# A nanobody against a KTSC domain

A phenylalanine on one strand of the target, a bacterial KTSC domain-containing protein, lay at the middle of the binding site. Two tyrosines stood beside it, and a short loop led from it into a helix carrying both hydrophobic and acidic side chains.

Target sequence: MLLKRVVQLDDNGVEDVIEAIYDSSNLLKTTYLPKQQILYIYFKKGVVYSYYNVDKAVYTEFETAESQGTYHNKNFKNNNKYPYSKEFKMLNFEIQNINEEIEEALKNKLSQSNNG

Starting nanobody: QVQLVESGGGSVQAGGSLRLSCAASGSISSIRVFGWFRQAPGKEREGVAALSLKKGRTYYANSVKGRFTVSLDNAKNTVYLQMNSLKPEDTALYYCAAIRSFFTVVLEPIFYKYWGQGTQVTVSA

In silico complex, binder last:
Amino acid sequence: MLLKRVVQLDDNGVEDVIEAIYDSSNLLKTTYLPKQQILYIYFKKGVVYSYYNVDKAVYTEFETAESQGTYHNKNFKNNNKYPYSKEFKMLNFEIQNINEEIEEALKNKLSQSNNG
Amino acid sequence: QVQLVESGGGSVQAGGSLRLSCAASGSISSIRVFGWFRQAPGKEREGVAALSLKKGRTYYANSVKGRFTVSLDNAKNTVYLQMNSLKPEDTALYYCAAIRSFFTVVLEPIFYKYWGQGTQVTVSA
Repeated sequence: MLLKRVVQLDDNGVEDVIEAIYDSSNLLKTTYLPKQQILYIYFKKGVVYSYYNVDKAVYTEFETAESQGTYHNKNFKNNNKYPYSKEFKMLNFEIQNINEEIEEALKNKLSQSNNG
Repeated sequence: QVQLVESGGGSVQAGGSLRLSCAASGSISSIRVFGWFRQAPGKEREGVAALSLKKGRTYYANSVKGRFTVSLDNAKNTVYLQMNSLKPEDTALYYCAAIRSFFTVVLEPIFYKYWGQGTQVTVSA
């Protein structure tokens, strides 16, 4: 489930980078590059994969899916339409920092719901 | 819009020190992270150190931890890399870089948008 998204625009006001963090059993974060159609997925075990040829409509379906893990397994995994690469493994502090952002986002949601 | 200019590179004997500077100008109020990267001949560019402006946190590659220090002079909009106890393997072209994101993968060059031209550091045995 999407927790938080941040959009960076280029100098012409066009979406350049979309970053999102999730409440998911398998993945922590994505970085999506709309112009390049590249989706980076940061898995909980620390490995980061890139998926190519991911147009904005497909990315939006992934981002808004009820389960990002299920969407990934059904639509990206083992699908020649979306070539992929293993990019790198995150350092432990990088994983910890993403988990802190996820925990903060979860607390903000609970606080708003309880106070609302 | 964001310009980064490195300076302070040079030649030094092993065990010596150098201080690199990165002067930032342009639309810099939205910058969230400054990073230092290096590239030795025949190798890929690698992250060395980063400074996140949101919480004042610093990050270091394991190979430089305890020897290098990144800092910021807000008044001069200048990021520094103090390099102590230099080794021949620190020889590389050093780059300053910046991103507007406040996310946490700060030592990976693929996410940085703004780059300087680089300054050479050579450490002789």

Residues are numbered sequentially along each chain, not by an antibody scheme. Every structure and binding effect described here, however plausible, was computed rather than measured.

That phenylalanine was F88, and the starting nanobody covered it with V105, E108, I110 and F111 of CDR3. The binder's F111 also met target T31, Y40 and Y42. On the target helix, F93 touched the binder's L107 and Y59, while E100 formed a salt bridge with R57 of CDR2. Each candidate was made from the incumbent, the best design so far, and compared with it.

## CDR3 across the strands and helix

Consider first the binder mutations L107A and F111K. Predicted affinity fell far below that of the starting design. L107 had rested on target F93, and F111 on the aromatic cluster around F88, but the candidate had no reliable pose. Shortening one hydrophobic side chain and replacing another with a charged one probably removed support at both sites.

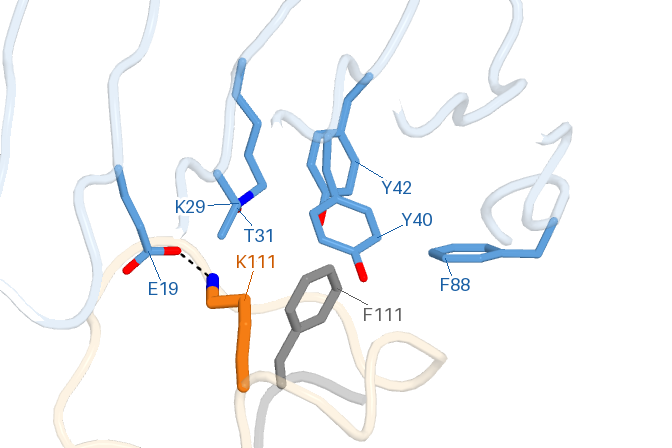
Binder mutation F111K near target T31, Y40, Y42 and F88, with the old side chain in gray, the new one in orange and target residues in blue. These views use one predicted model apiece and draw its polar contacts as dashes; the discussion ignores those that don't recur across predictions.

For S101G with T104L, the predicted outcome was essentially no change in affinity. The binder's S101 had hydrogen-bonded to target E19, whereas glycine used its backbone to bond to target Q8. Leucine at 104 kept threonine's contact with target I98 and exchanged N97 for E101. These trades may have balanced, and the starting design remained the incumbent.

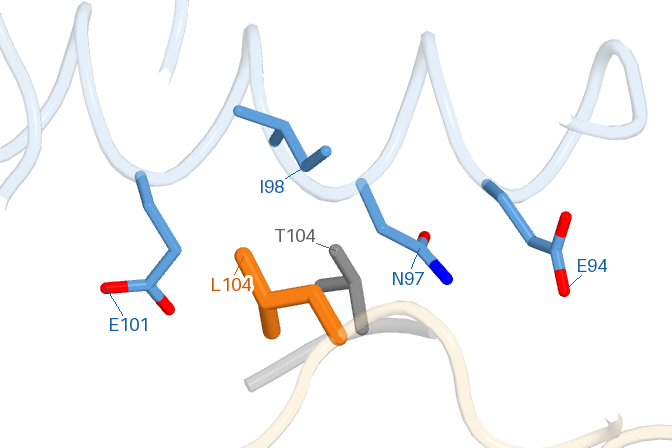
Binder mutation T104L beside target N97, I98 and E101.

Under S101R, T104S, V105T and E108Q, the modelled interface became far stronger. Where serine had offered target E19 a hydrogen bond, R101 formed a salt bridge and also lay against target Q8. The binder's S104 stayed on target I98 and hydrogen-bonded to K29. T105, close to valine in shape, retained the contacts with target Y42, F88, M90 and E94.

The binder's Q108 remained on F88 and added a hydrogen bond to target E94, plausibly because an amide suits a neighboring carboxylate better than another acid does. Elsewhere, binder L107 gained target L91, while F103 lost target E19 and F111 lost F88. No single mutation could be credited, and all four passed into the new incumbent.

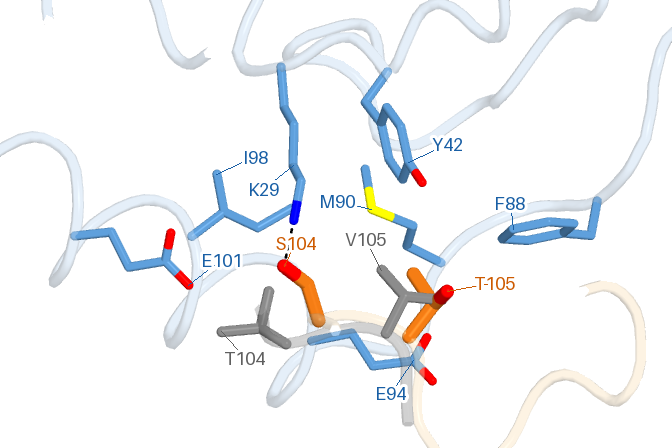
Binder mutations V105T and T104S among target K29, Y42, F88, M90, E94 and I98.

Benchmarked against this incumbent, the candidate with R101K, T105D, L107V and I110D ranked far lower for predicted binding. It yielded no dependable pose, so its contacts could not be read. The binder's T105 had lain against target E94, and I110 against target Y40, E87 and F88. Aspartates there would bring negative charge next to acids and aromatic rings, a likely liability whatever the other two mutations did.

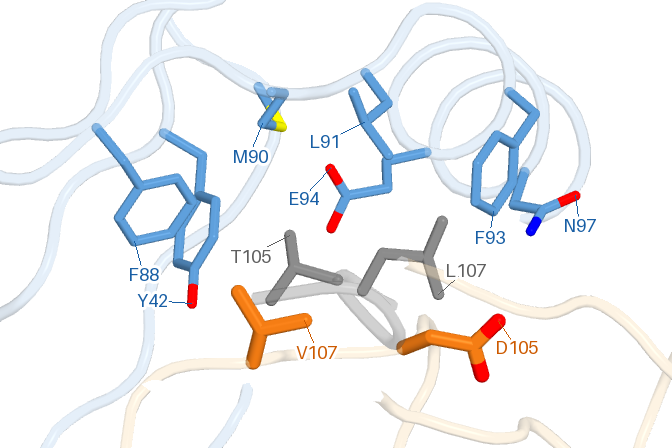
Binder mutations T105D and L107V near target F88, M90, L91, F93 and E94.

Consider next R101H, T105L, Q108F and K113A, which sharply lowered the computed affinity. The model could not place this binder with confidence. Histidine and alanine were ill equipped to keep the salt bridges from binder R101 to target E19 and from K113 to target D16. Phenylalanine could not repeat the hydrogen bond of Q108 to target E94, and leucine may have crowded the space at 105.

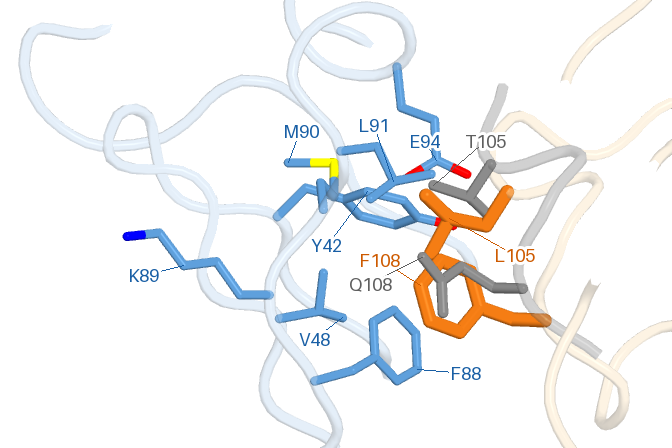
Binder mutations T105L and Q108F near target Y42, F88, M90 and E94.

## E19, F93 and the tyrosine patch

For Y59H with R101N, the prediction was a large loss of affinity. The binder's H59 still lay on target F93 and N101 still touched target Q8, but the shorter, neutral asparagine made no salt bridge with E19. The hydrogen bond from binder Q108 to target E94 also disappeared. A new salt bridge between binder R100 and target D11 apparently did not compensate.

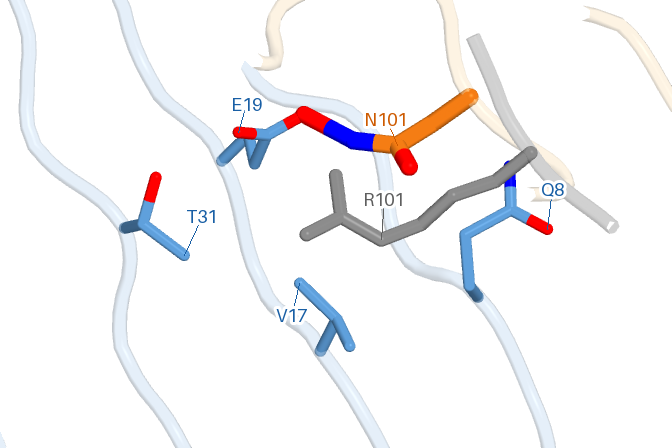
Binder mutation R101N near target Q8, V17 and E19.

Under F102D and L107F, the interface was predicted to weaken. Binder residue 102 only grazed target E19 in either form, and F107 preserved leucine's contacts with target L91 and F93 and its backbone hydrogen bond to E94. Farther off, binder I110 lost target Y40 and F111 moved from T31 to F88, while Y59 and R100 gained contacts. These exchanges gave no clear explanation, although aspartate may have been unwelcome near the acidic E19.

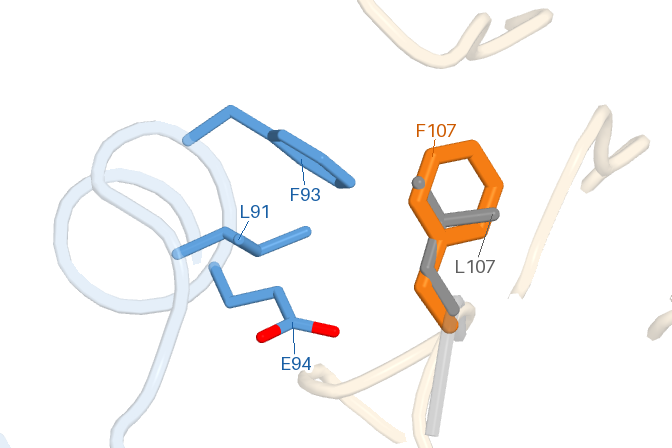
Binder mutation L107F against target L91, F93 and E94.

Set against the incumbent, the candidate carrying Y59L, R101K, T105S and L107M ranked far lower in computed binding. The binder shifted on the target. K101 paired with target D16, whereas arginine had paired with E19, and S105 hydrogen-bonded to target K29 and Y42 instead of nestling against F88 and M90. The binder's L59 scarcely reached target F93, and M107 kept F93 but lost L91 and E94. The new polar contacts seemed a poor substitute for the earlier fit.

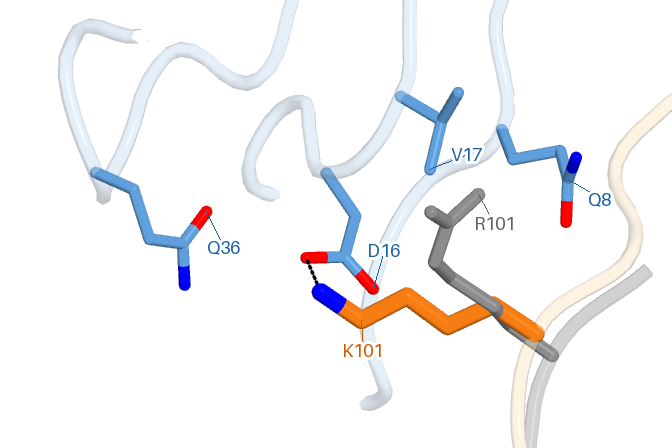
Binder mutation R101K near target Q8, D16 and V17, with the old binder laid onto the new pose.

Consider Y59V with F111M. Relative to the incumbent, predicted affinity was greatly reduced. Both mutations removed a binder ring, one from target F93 and the other from target T31 and Y40, and no trustworthy pose emerged. Valine and methionine are hydrophobic too, so the result suggested that shape mattered at one or both sites.

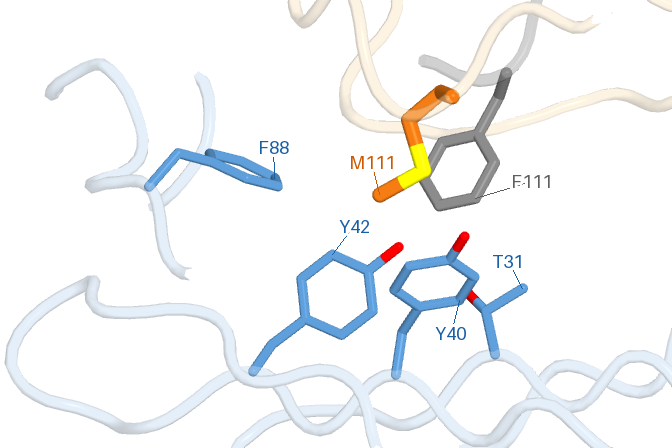
Binder mutation F111M near target T31, Y40, Y42 and F88.

For F102I with F111Y, the computed outcome was a steep loss of affinity. The complex was too uncertain to interpret. The binder's F102 had hardly touched the target, whereas F111 had lain against target T31 and Y40, where an added hydroxyl might have lacked room or a partner. Isoleucine could equally have disturbed the shape of CDR3.

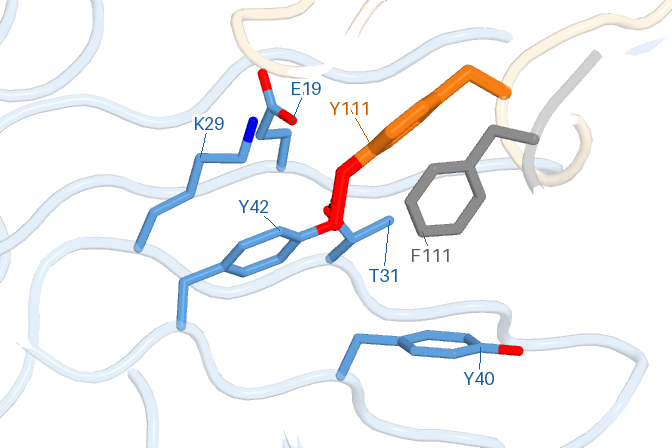
Binder mutation F111Y near target K29, T31, Y40 and Y42.

## The helix face and the loops behind it

Under F102Y and V106P, the predicted interface became stronger. Tyrosine, like phenylalanine, only brushed target E19. The binder's V106 had rested on target F93 and made a backbone hydrogen bond to E94; proline, which has no backbone NH, gave up that bond but lay against both residues. Binder T105 lost target Y42, and K113 lost its salt bridge with target D16. The contacts alone did not explain the gain, though proline may have stiffened CDR3 in a suitable shape. Both mutations were carried forward.

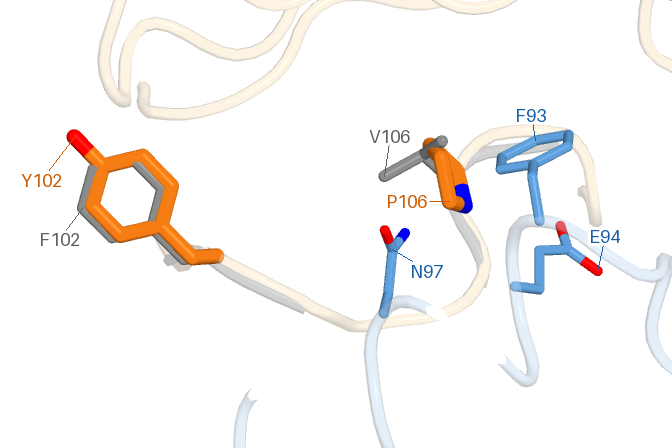
Binder mutations V106P and F102Y, with target F93, E94 and N97.

Benchmarked against that new incumbent, the V33I and S52D candidate ranked higher for predicted binding. Neither position, 33 in CDR1 or 52 in CDR2, touched the target steadily before or after. However, the binder's Y102 now lay against target E101 and hydrogen-bonded to it, while R100 lost a backbone hydrogen bond to target Q8. The mutations may have acted indirectly by repositioning CDR3, and this candidate became the incumbent.

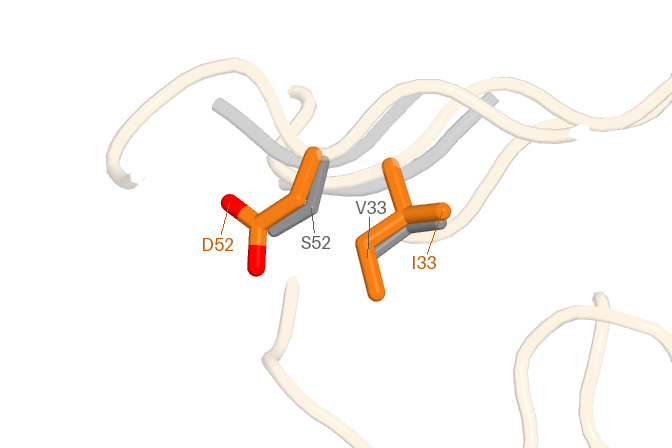
Binder mutations V33I and S52D, with no target residue close enough to be drawn.

## Around F88 and K29

Consider T105N with Q108W. Modelled affinity dropped far below the incumbent's, and no convincing pose was found. The binder's T105 had fitted against target F88, M90 and E94, and Q108 had touched F88 while hydrogen-bonding to E94. Asparagine lacks threonine's methyl group and tryptophan is much bulkier than glutamine, so either could have spoiled this close fit.

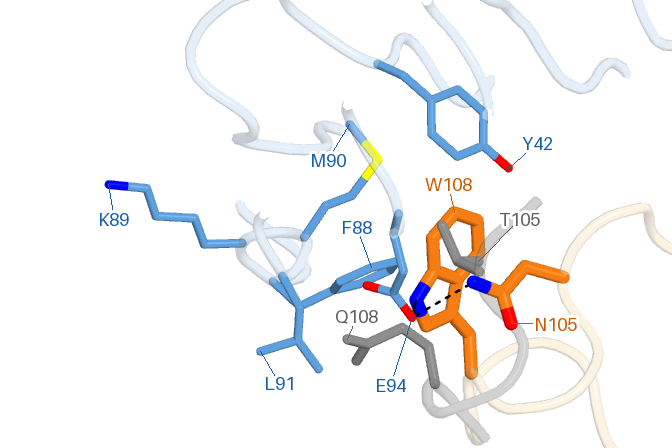
Binder mutations Q108W and T105N near target F88, M90 and E94.

For Q108Y with F111S, a large loss of affinity was predicted. The binder's Y108 still covered target F88 and E94, but its hydrogen bond went to the backbone of target K89 instead of E94. S111 made no lasting contact, leaving phenylalanine's place on target T31 and Y40 empty. Despite gains elsewhere, binder T105 lost F88, L107 lost L91, and Y102 lost its hydrogen bond to target E101, which suggested that the disturbance had spread along the loop.

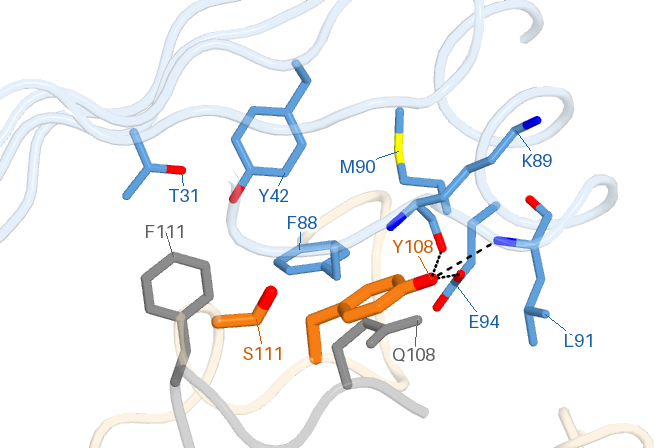
Binder mutations Q108Y and F111S near target T31, F88, K89 and E94.

Under S104Q and I110K, the computed interface became weaker. Glutamine kept serine's hydrogen bonds to target K29, N97 and E101 and packed more broadly, while lysine stayed on target Y40 and F88 and formed a salt bridge with E87. Yet binder R57 lost its salt bridge with target E100, and Y102 left target E101. The local gains probably came at the expense of the fit along the helix, and the incumbent stood.

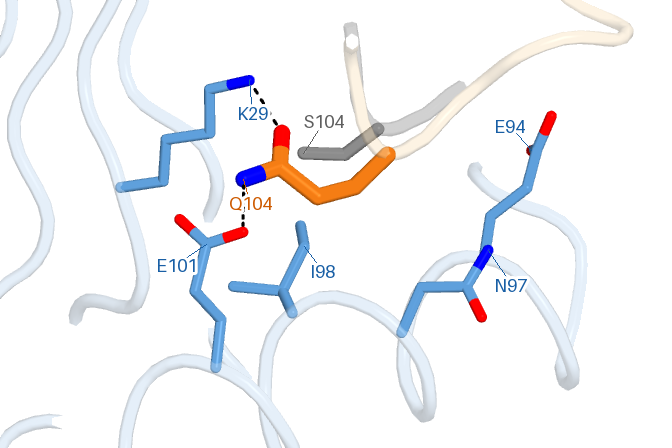
Binder mutation S104Q among target K29, N97, I98 and E101.

## The assembled interface

The best design carried V33I, S52D, S101R, F102Y, T104S, V105T, V106P and E108Q. It ranked far above the start in predicted binding, and its interface was modelled with confidence.

Final nanobody: QVQLVESGGGSVQAGGSLRLSCAASGSISSIRIFGWFRQAPGKEREGVAALDLKKGRTYYANSVKGRFTVSLDNAKNTVYLQMNSLKPEDTALYYCAAIRRYFSTPLQPIFYKYWGQGTQVTVSA

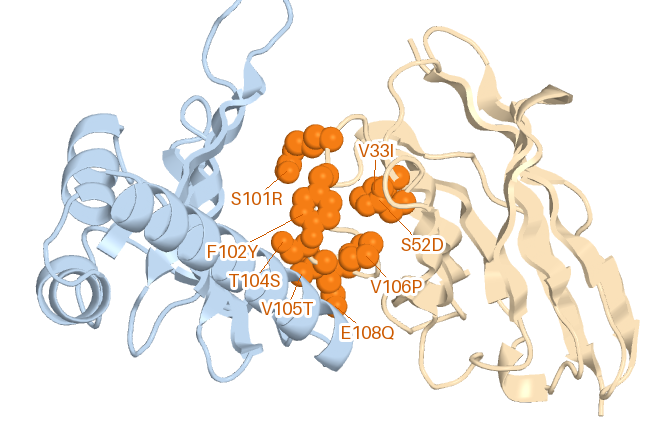
The final complex, with the target in pale blue, the binder in pale orange and side chains that differ from the start as orange spheres.

Because mutations always came in groups, the preferences at individual positions remained inferences. The predictions favored a close-fitting CDR3 over the target's hydrophobic surface: a compact, branched threonine at 105 against F88 and M90, isoleucine at 110 and phenylalanine at 111 against Y40, and proline at 106 and leucine at 107 against F93, joined there by Y59 of CDR2.

Around that core, they favored polar partners for the target's charged residues: arginine at 101 for E19, R57 for E100, glutamine at 108 for E94, tyrosine at 102 for E101, and serine at 104 for K29 and E101. Isoleucine at 33 and aspartate at 52 appeared to help together from behind the interface. The predictions argued against replacing F111, Y59 or L107, giving up R101 once it was in place, putting a ring at 108, departing from the threonine or valine shape at 105, or introducing acids beside the target's own.